# A minibinder at the loops of a DUF5615 protein

The target is a DUF5615 domain-containing protein from Hyphomicrobiales, and the sequence used here may be just one domain of it. Its binding site consists mostly of loops, with a short stretch of helix, and mixes acidic side chains with hydrophobic ones.

Target sequence: MKFLIDECLHTSLVAVAQAHGHDCFHVNWLGLSGETDWDLMPRIIEEDFTFVTNNARDFRKLYAREDLHAGLVIIVPQVLPALQRDLFSLILQDLAGAQDMVNEVIEVTLDGEEAVLTRHSLPEA

The starting design is a helical minibinder of 86 residues: RIVEFGDVRNSKKWKRIVREMRERGVASDAEMDEIGRKMHALLQQGYTAIEVYNIMAELYAGKISREDMIKIMQGFYRIYKKVEAQ

Backbone model:
Amino acid sequence: MKFLIDECLHTSLVAVAQAHGHDCFHVNWLGLSGETDWDLMPRIIEEDFTFVTNNARDFRKLYAREDLHAGLVIIVPQVLPALQRDLFSLILQDLAGAQDMVNEVIEVTLDGEEAVLTRHSLPEA
Amino acid sequence: RIVEFGDVRNSKKWKRIVREMRERGVASDAEMDEIGRKMHALLQQGYTAIEVYNIMAELYAGKISREDMIKIMQGFYRIYKKVEAQ
Repeated sequence: MKFLIDECLHTSLVAVAQAHGHDCFHVNWLGLSGETDWDLMPRIIEEDFTFVTNNARDFRKLYAREDLHAGLVIIVPQVLPALQRDLFSLILQDLAGAQDMVNEVIEVTLDGEEAVLTRHSLPEA
Repeated sequence: RIVEFGDVRNSKKWKRIVREMRERGVASDAEMDEIGRKMHALLQQGYTAIEVYNIMAELYAGKISREDMIKIMQGFYRIYKKVEAQ
């Protein structure tokens, strides 16, 4: 898969994706930092990125309007980079053996110290 | 408006995707025409974008990767919808 990491998440997530055998970019490296969510979506869709963000509310709404997309990953907790990497690693381990994330959304939250993964479709099936 | 296959086929964006797939050895121009005609027919029959994607991805399993198929289908679909809205 080809991941794009949102500005709100640390650039070190790129190396995590690469260690799991994926292509990965950060918005800062593509000159996309400071873009509104509205302006970023066309680039995400046109380039078939699997997008990674902590902004669940805004991106759930944006992806609900996309008839076809390469998937959305939401790291809900506002945490330091070390924990961001751990949570992203858990998502990538969960994706091992999956062929794509087309129209899928994976969210990770914390229940105390335990990571909880949820999966659903957007637009809803 | 009714979308003809030629409306998508003749677009600059679709021609760019066709060239890329040829240059990367994914599909010939003739194979891309066959793929495009199938996607067009399915959309005309009222299948949703995700339904068309799943049909095409299974049909070309082992010949075209799912990563390439999403790029092909997404490119075709966005042009199709743009023409449809005119």

Nothing here is measured in a laboratory: all structures and binding outcomes are computational predictions.

The binder starts out using two helices. On helix 4, A49 rests against target D67 and I50 against target N103, while Y53 hydrogen-bonds to target D100 and touches target L68 and V102. On helix 5, R66 forms a salt bridge with target D100, and I70, M73 and Q74 gather around target L68. Farther along, Y77 hydrogen-bonds to target D67 and R78 leans on target I45.

Each candidate is made from, and compared with, the best design so far, called the reference. Mutations always refer to the binder.

## Helix 3 and the contact faces of helices 4 and 5

Q44E is predicted to make the binder far less potent than the reference at binding the target. Binder Q44, on helix 3, has no stable contact with the target, and the candidate cannot be placed reliably. Extra negative charge may be unwelcome near an acidic site, but no direct contact explains the loss. Q44 stays.

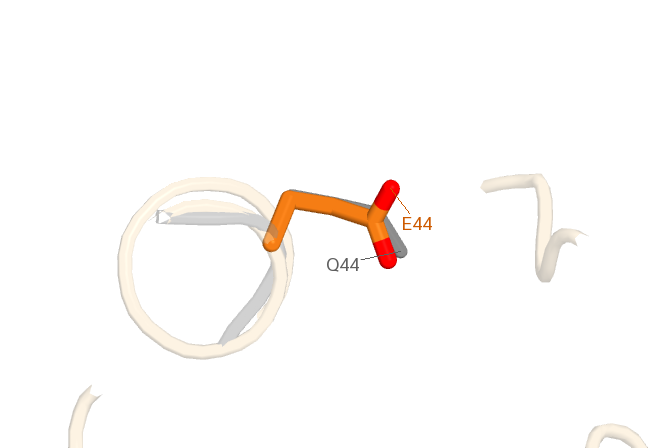
Q44E is laid onto the earlier design's pose, with the old side chain gray and the new one orange; target residues, blue in close-ups, are too distant to appear here. Throughout, dashed lines are the polar contacts of just the one model drawn; the description keeps to bonds found in a majority of the models.

In the modelled complex, A49N/R66L is a strongly affinity-reducing change. In the reference, A49 sits against target D67, and R66 both pairs with target D100 and hydrogen-bonds to target Q99. Leucine can supply neither polar interaction, and asparagine needs more room than alanine. No convincing bound arrangement emerges, and the two effects cannot be separated. Both mutations are dropped.

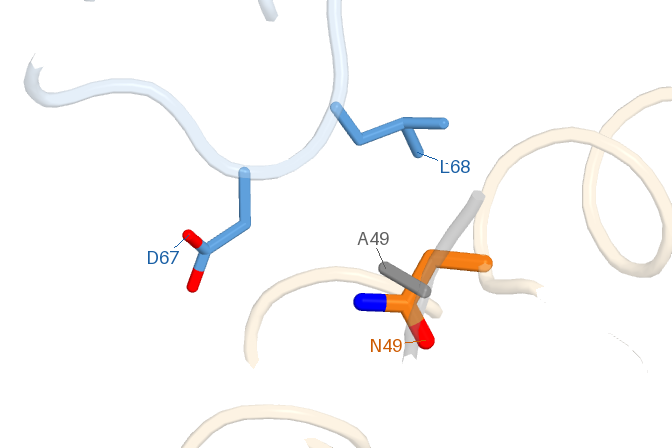
A49N is shown with target D67 and L68.

Q74R is expected to impair binding. The glutamine on helix 5 touches target I45 and L68 and hydrogen-bonds to the L68 backbone. Arginine instead bonds to the backbone of target I45 and E46 and forms a salt bridge with target D48, while binder I70 gains contact with target H69 and A70. These contacts look attractive and do not by themselves explain the result; losing the hold on L68, or ordering a long flexible side chain, may outweigh them. The reference is unchanged.

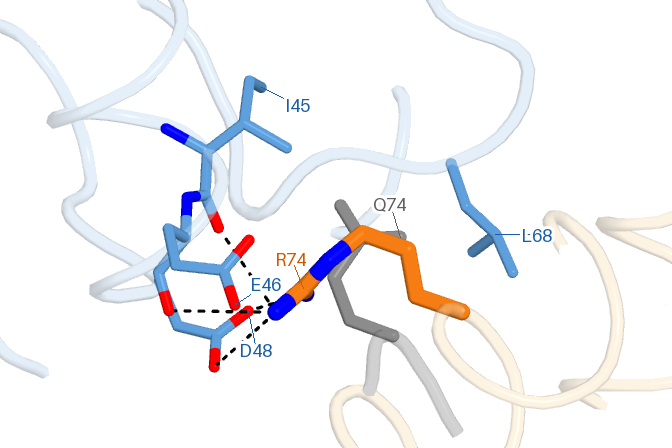
Q74R is shown with target I45, E46, D48 and L68.

What Y77A does to predicted binding is weaken it greatly. The tyrosine on helix 5 lies against target D67 and hydrogen-bonds to it. Alanine has neither the ring nor the hydroxyl, and the candidate has no dependable placement, which suggests that Y77 is an anchor. It is retained.

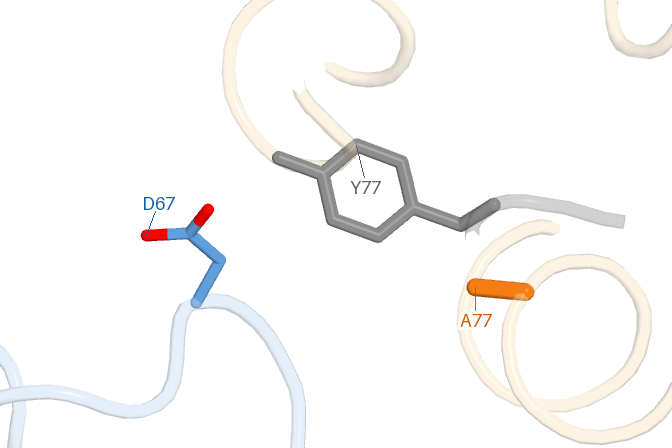
Y77A is shown beside target D67.

For A49K, the call is that computed binding is sharply down. A lysine on helix 4 next to target D67 might seem a natural charge partner, yet the alanine's contact gives way to an uncertain complex. Perhaps there is too little room for a long side chain, whatever its charge. A49 stays.

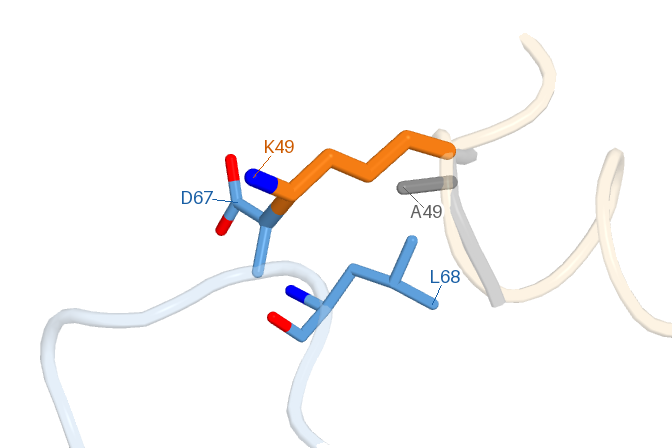
A49K is shown with target D67 and L68.

Here is what Y77R does to this binder: it lowers predicted affinity substantially. Arginine could in principle pair with target D67, the tyrosine's partner, but no reliable binding mode appears. Together with Y77A, this suggests that the position depends on tyrosine's shape and hydrogen-bond geometry, which a positive charge does not replace. The mutation is discarded.

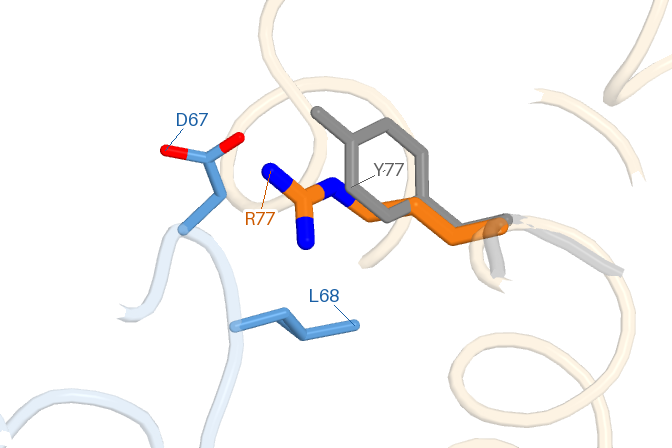
Y77R is laid onto the earlier design's pose, with target D67 and L68.

## Helix 4 beside target N103

I50L/N54L may, by prediction, leave the binder much less potent at binding than the reference. Binder I50 touches target N103, whereas N54 has no lasting target contact. The pair moves the branch point of one side chain and makes a polar position hydrophobic. With the resulting complex uncertain, either could be responsible, and neither is kept.

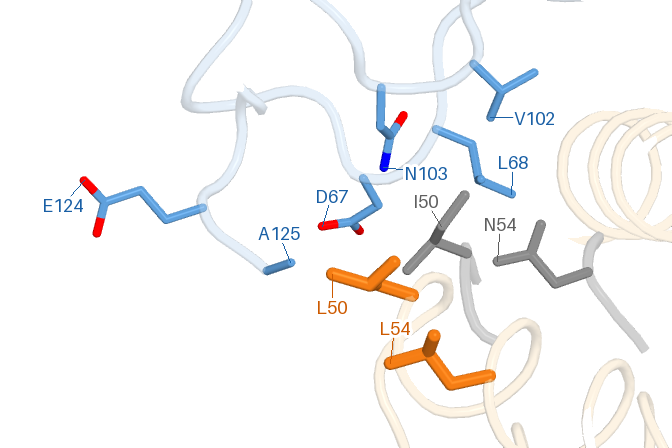
I50L/N54L is shown with target D67, L68, V102, N103, E124 and A125.

I50V is an affinity-enhancing change in the modelled complex. Valine keeps isoleucine's branching near the backbone and its contact with target N103, with one carbon fewer. Elsewhere, binder Y53 and I70 lose contact with target L68. The contacts offer no clear reason for the gain, although a smaller side chain might let the helix settle more comfortably. The I50V design becomes the reference.

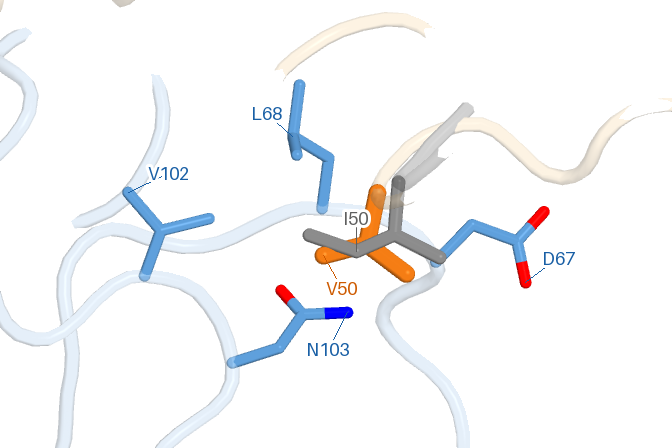
I50V is shown with target D67, L68, V102 and N103.

## Around target L68 and D100

Y53H/Q74L is expected to impair binding severely. H53 preserves the hydrogen bond to target D100 and the contact with V102. L74 touches target D48 and L68, but its side chain cannot make glutamine's bond to the L68 backbone. Other contacts shift too: binder A49 moves from target D67 to L68, and binder R66 loses its hydrogen bond to target Q99. Lost polar interactions may matter, though neither mutation is isolated here. Both are set aside.

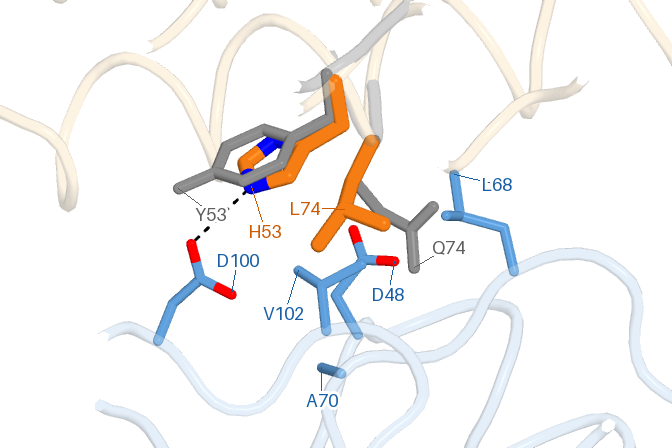
Y53H/Q74L is shown with the old binder laid onto the new pose, among target D48, L68, A70, D100 and V102.

The predicted effect of A49L is to weaken binding greatly. Leucine reaches target L68 as well as D67, but binder Y77 loses its hydrogen bond to D67 and binder Q74 leaves target I45. Binder E67 gains a salt bridge with target K2 while also approaching the like-charged target D48. Bulk at position 49 appears to shift the binder at the expense of other contacts, so alanine remains.

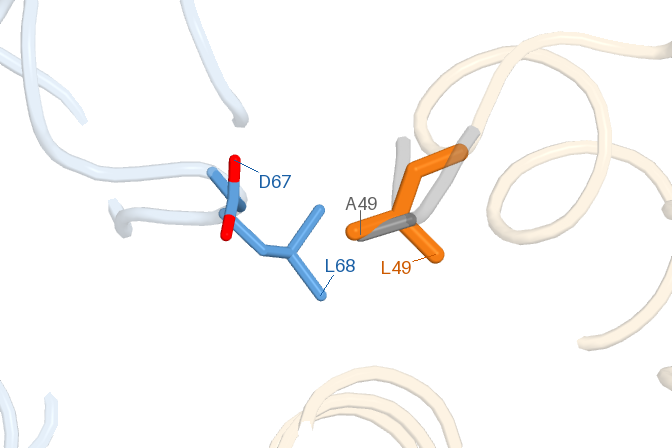
A49L is shown with target D67 and L68.

The call for Q74H is that predicted binding is about flat. Histidine retains glutamine's contacts with target I45 and L68, including the L68 backbone bond, and adds hydrogen bonds to target D48 and the I45 backbone. Meanwhile binder A49 gains contact with target L68 and binder M73 loses it. New hydrogen bonds need not bring a net gain, since polar groups give up bonds to water to form them. The reference keeps Q74.

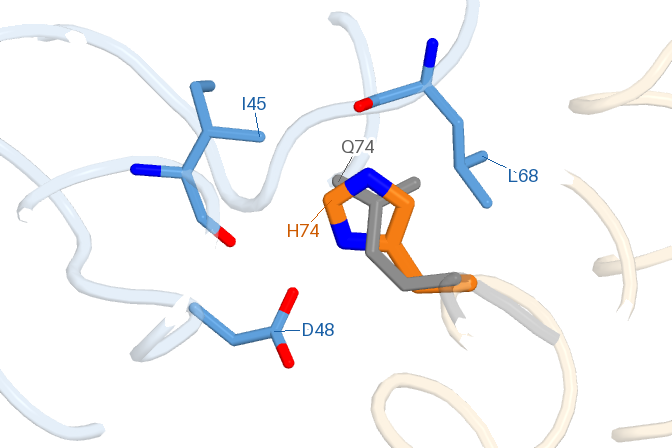
Q74H is shown with target I45, D48 and L68.

Here is what Y53F does: it lowers computed affinity steeply. The tyrosine on helix 4 rests against target D100 and V102 and hydrogen-bonds to D100. Phenylalanine lacks only the hydroxyl, yet the candidate has no trustworthy bound position. That points to the hydrogen bond as an important part of this contact, and Y53 stays.

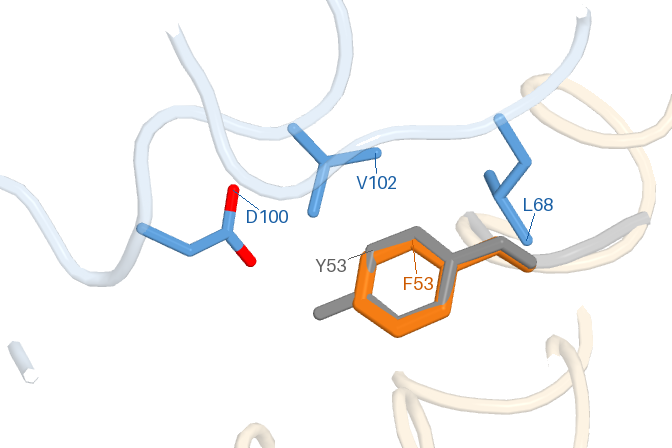
Y53F is laid onto the earlier design's pose, with target L68, D100 and V102.

## Helix 5 between target D48 and V102

I70V/Q74N is predicted to render the binder less potent at binding than the reference. In the current reference, I70 spans target D48 and V102, whereas valine reaches only D48. N74 still touches target L68 but exchanges the bond to its backbone for bonds to target D48 and the I45 backbone. Lost hydrophobic contact with V102 is a plausible cost, but the pair does not reveal each mutation's share. The reference stands.

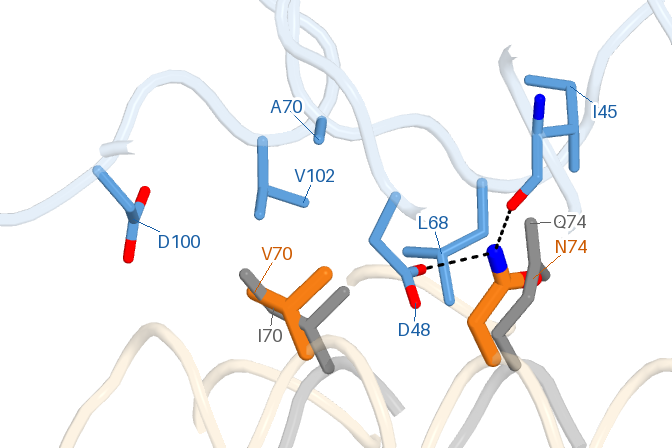
I70V/Q74N is shown with target I45, D48, L68, A70, D100 and V102.

For the modelled complex, R66M/I70T is a heavily affinity-reducing change. Methionine removes the charge that pairs with target D100 and the group that bonds to target Q99. Threonine puts a smaller, more polar side chain where isoleucine meets target D48 and V102. Either could account for the lack of a well-defined complex, and neither is carried forward.

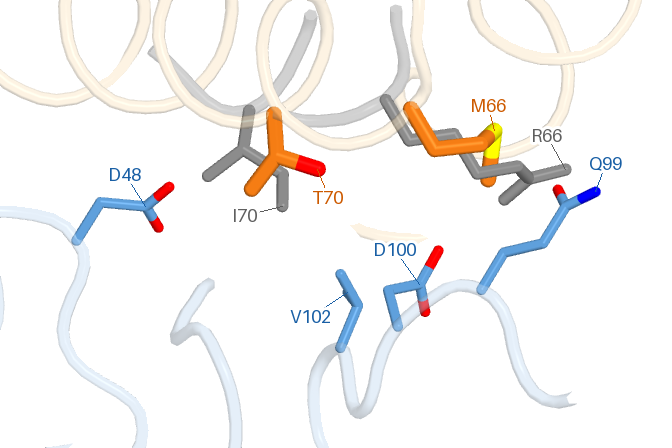
R66M/I70T is shown with target D48, Q99, D100 and V102.

I70F/K71H is expected to improve binding. F70 keeps the contacts with target D48 and V102 and extends across target L68, H69 and A70. K71 only grazes target D48, while H71 hydrogen-bonds to it. Elsewhere, binder A49 shifts from target D67 to L68, and binder Q74 loses contact with target I45. The ring may fill the space between the loops better, and the histidine may secure its edge, but their contributions are not separated. Both join I50V in the new reference.

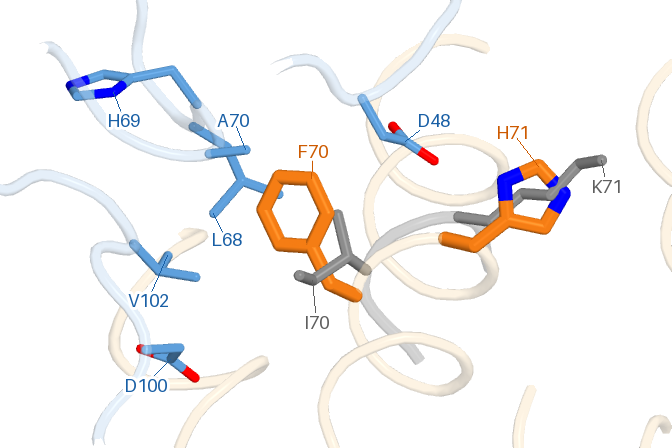
I70F/K71H is shown with target D48, L68, H69, A70, D100 and V102.

What Q74N alone does to predicted binding is strengthen it. Glutamine touches target L68 and bonds to its backbone; the shorter asparagine bonds instead to target D48 and the I45 backbone. Binder K13, on helix 2, gains a salt bridge with target E46, binder R78 meets target I45, and binder Y77 picks up target L68 as M73 releases it. The same mutation fares worse when paired with I70V, so either valine causes that loss or asparagine needs its present neighbours. Q74N enters the reference.

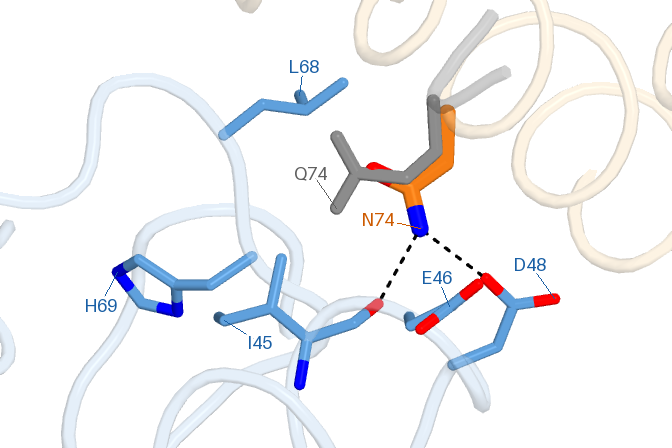
Q74N is shown with target I45, E46, D48, L68 and H69.

## Helix 4 facing target D67

For A49D, the call is that modelled binding is far down. Alanine now rests against target L68. Aspartate keeps that contact but brings its negative charge close to target D67, and binder R78 loses contact with target I45. Repulsion is a likely contributor, although the poor results with lysine and leucine suggest that size matters too. The mutation is not kept.

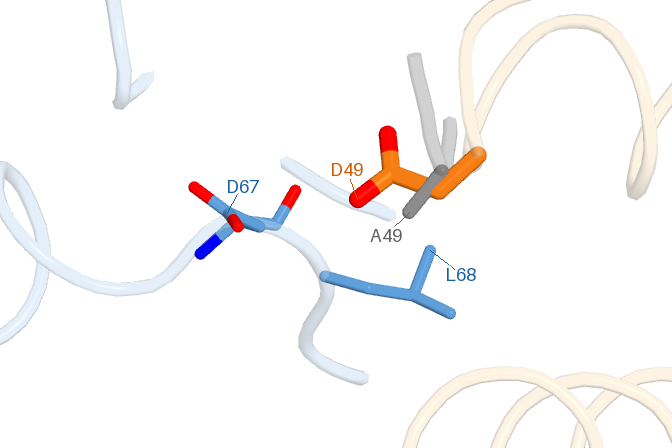
A49D is shown with target D67 and L68.

## The interface as a whole

The best design carries I50V/I70F/K71H/Q74N. It is predicted to bind far better than the starting design, and its interface is modelled with confidence.

Final sequence: RIVEFGDVRNSKKWKRIVREMRERGVASDAEMDEIGRKMHALLQQGYTAVEVYNIMAELYAGKISREDMFHIMNGFYRIYKKVEAQ

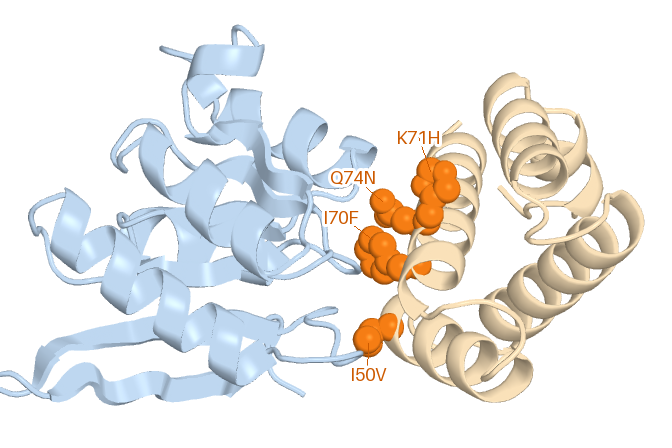
The whole final complex is shown with the target pale blue, the binder pale orange and the side chains that differ from the start as orange spheres.

The predictions favor a binder with a hydrophobic centre surrounded by polar partners for the target's acidic residues. Binder F70 supplies that centre, spreading an aromatic ring between target D48, the L68 to A70 loop and V102. Beside it, compact hydrogen-bonding side chains, H71 and N74, engage target D48, although the evidence for F70 and H71 comes only as a pair.

They also favor tyrosines at binder positions 53 and 77, bonded to target D100 and D67 respectively. Binder K13, R66 and R78 provide positive partners for target E46, D100 and E66, though none is tested alone. On helix 4, small side chains are preferred: alanine at 49 and valine at 50.

The changes to avoid, by these predictions, are added bulk at 49, negative charge at 44 or 49, and loss of either tyrosine. Candidates that shrink position 70 or remove the charge at 66 also fare poorly, always alongside another mutation. An acidic site does not reward positive charge everywhere: lysine at 49 and arginine at 74 or 77 all reduce predicted binding, so a side chain's fit needs as much attention as its charge.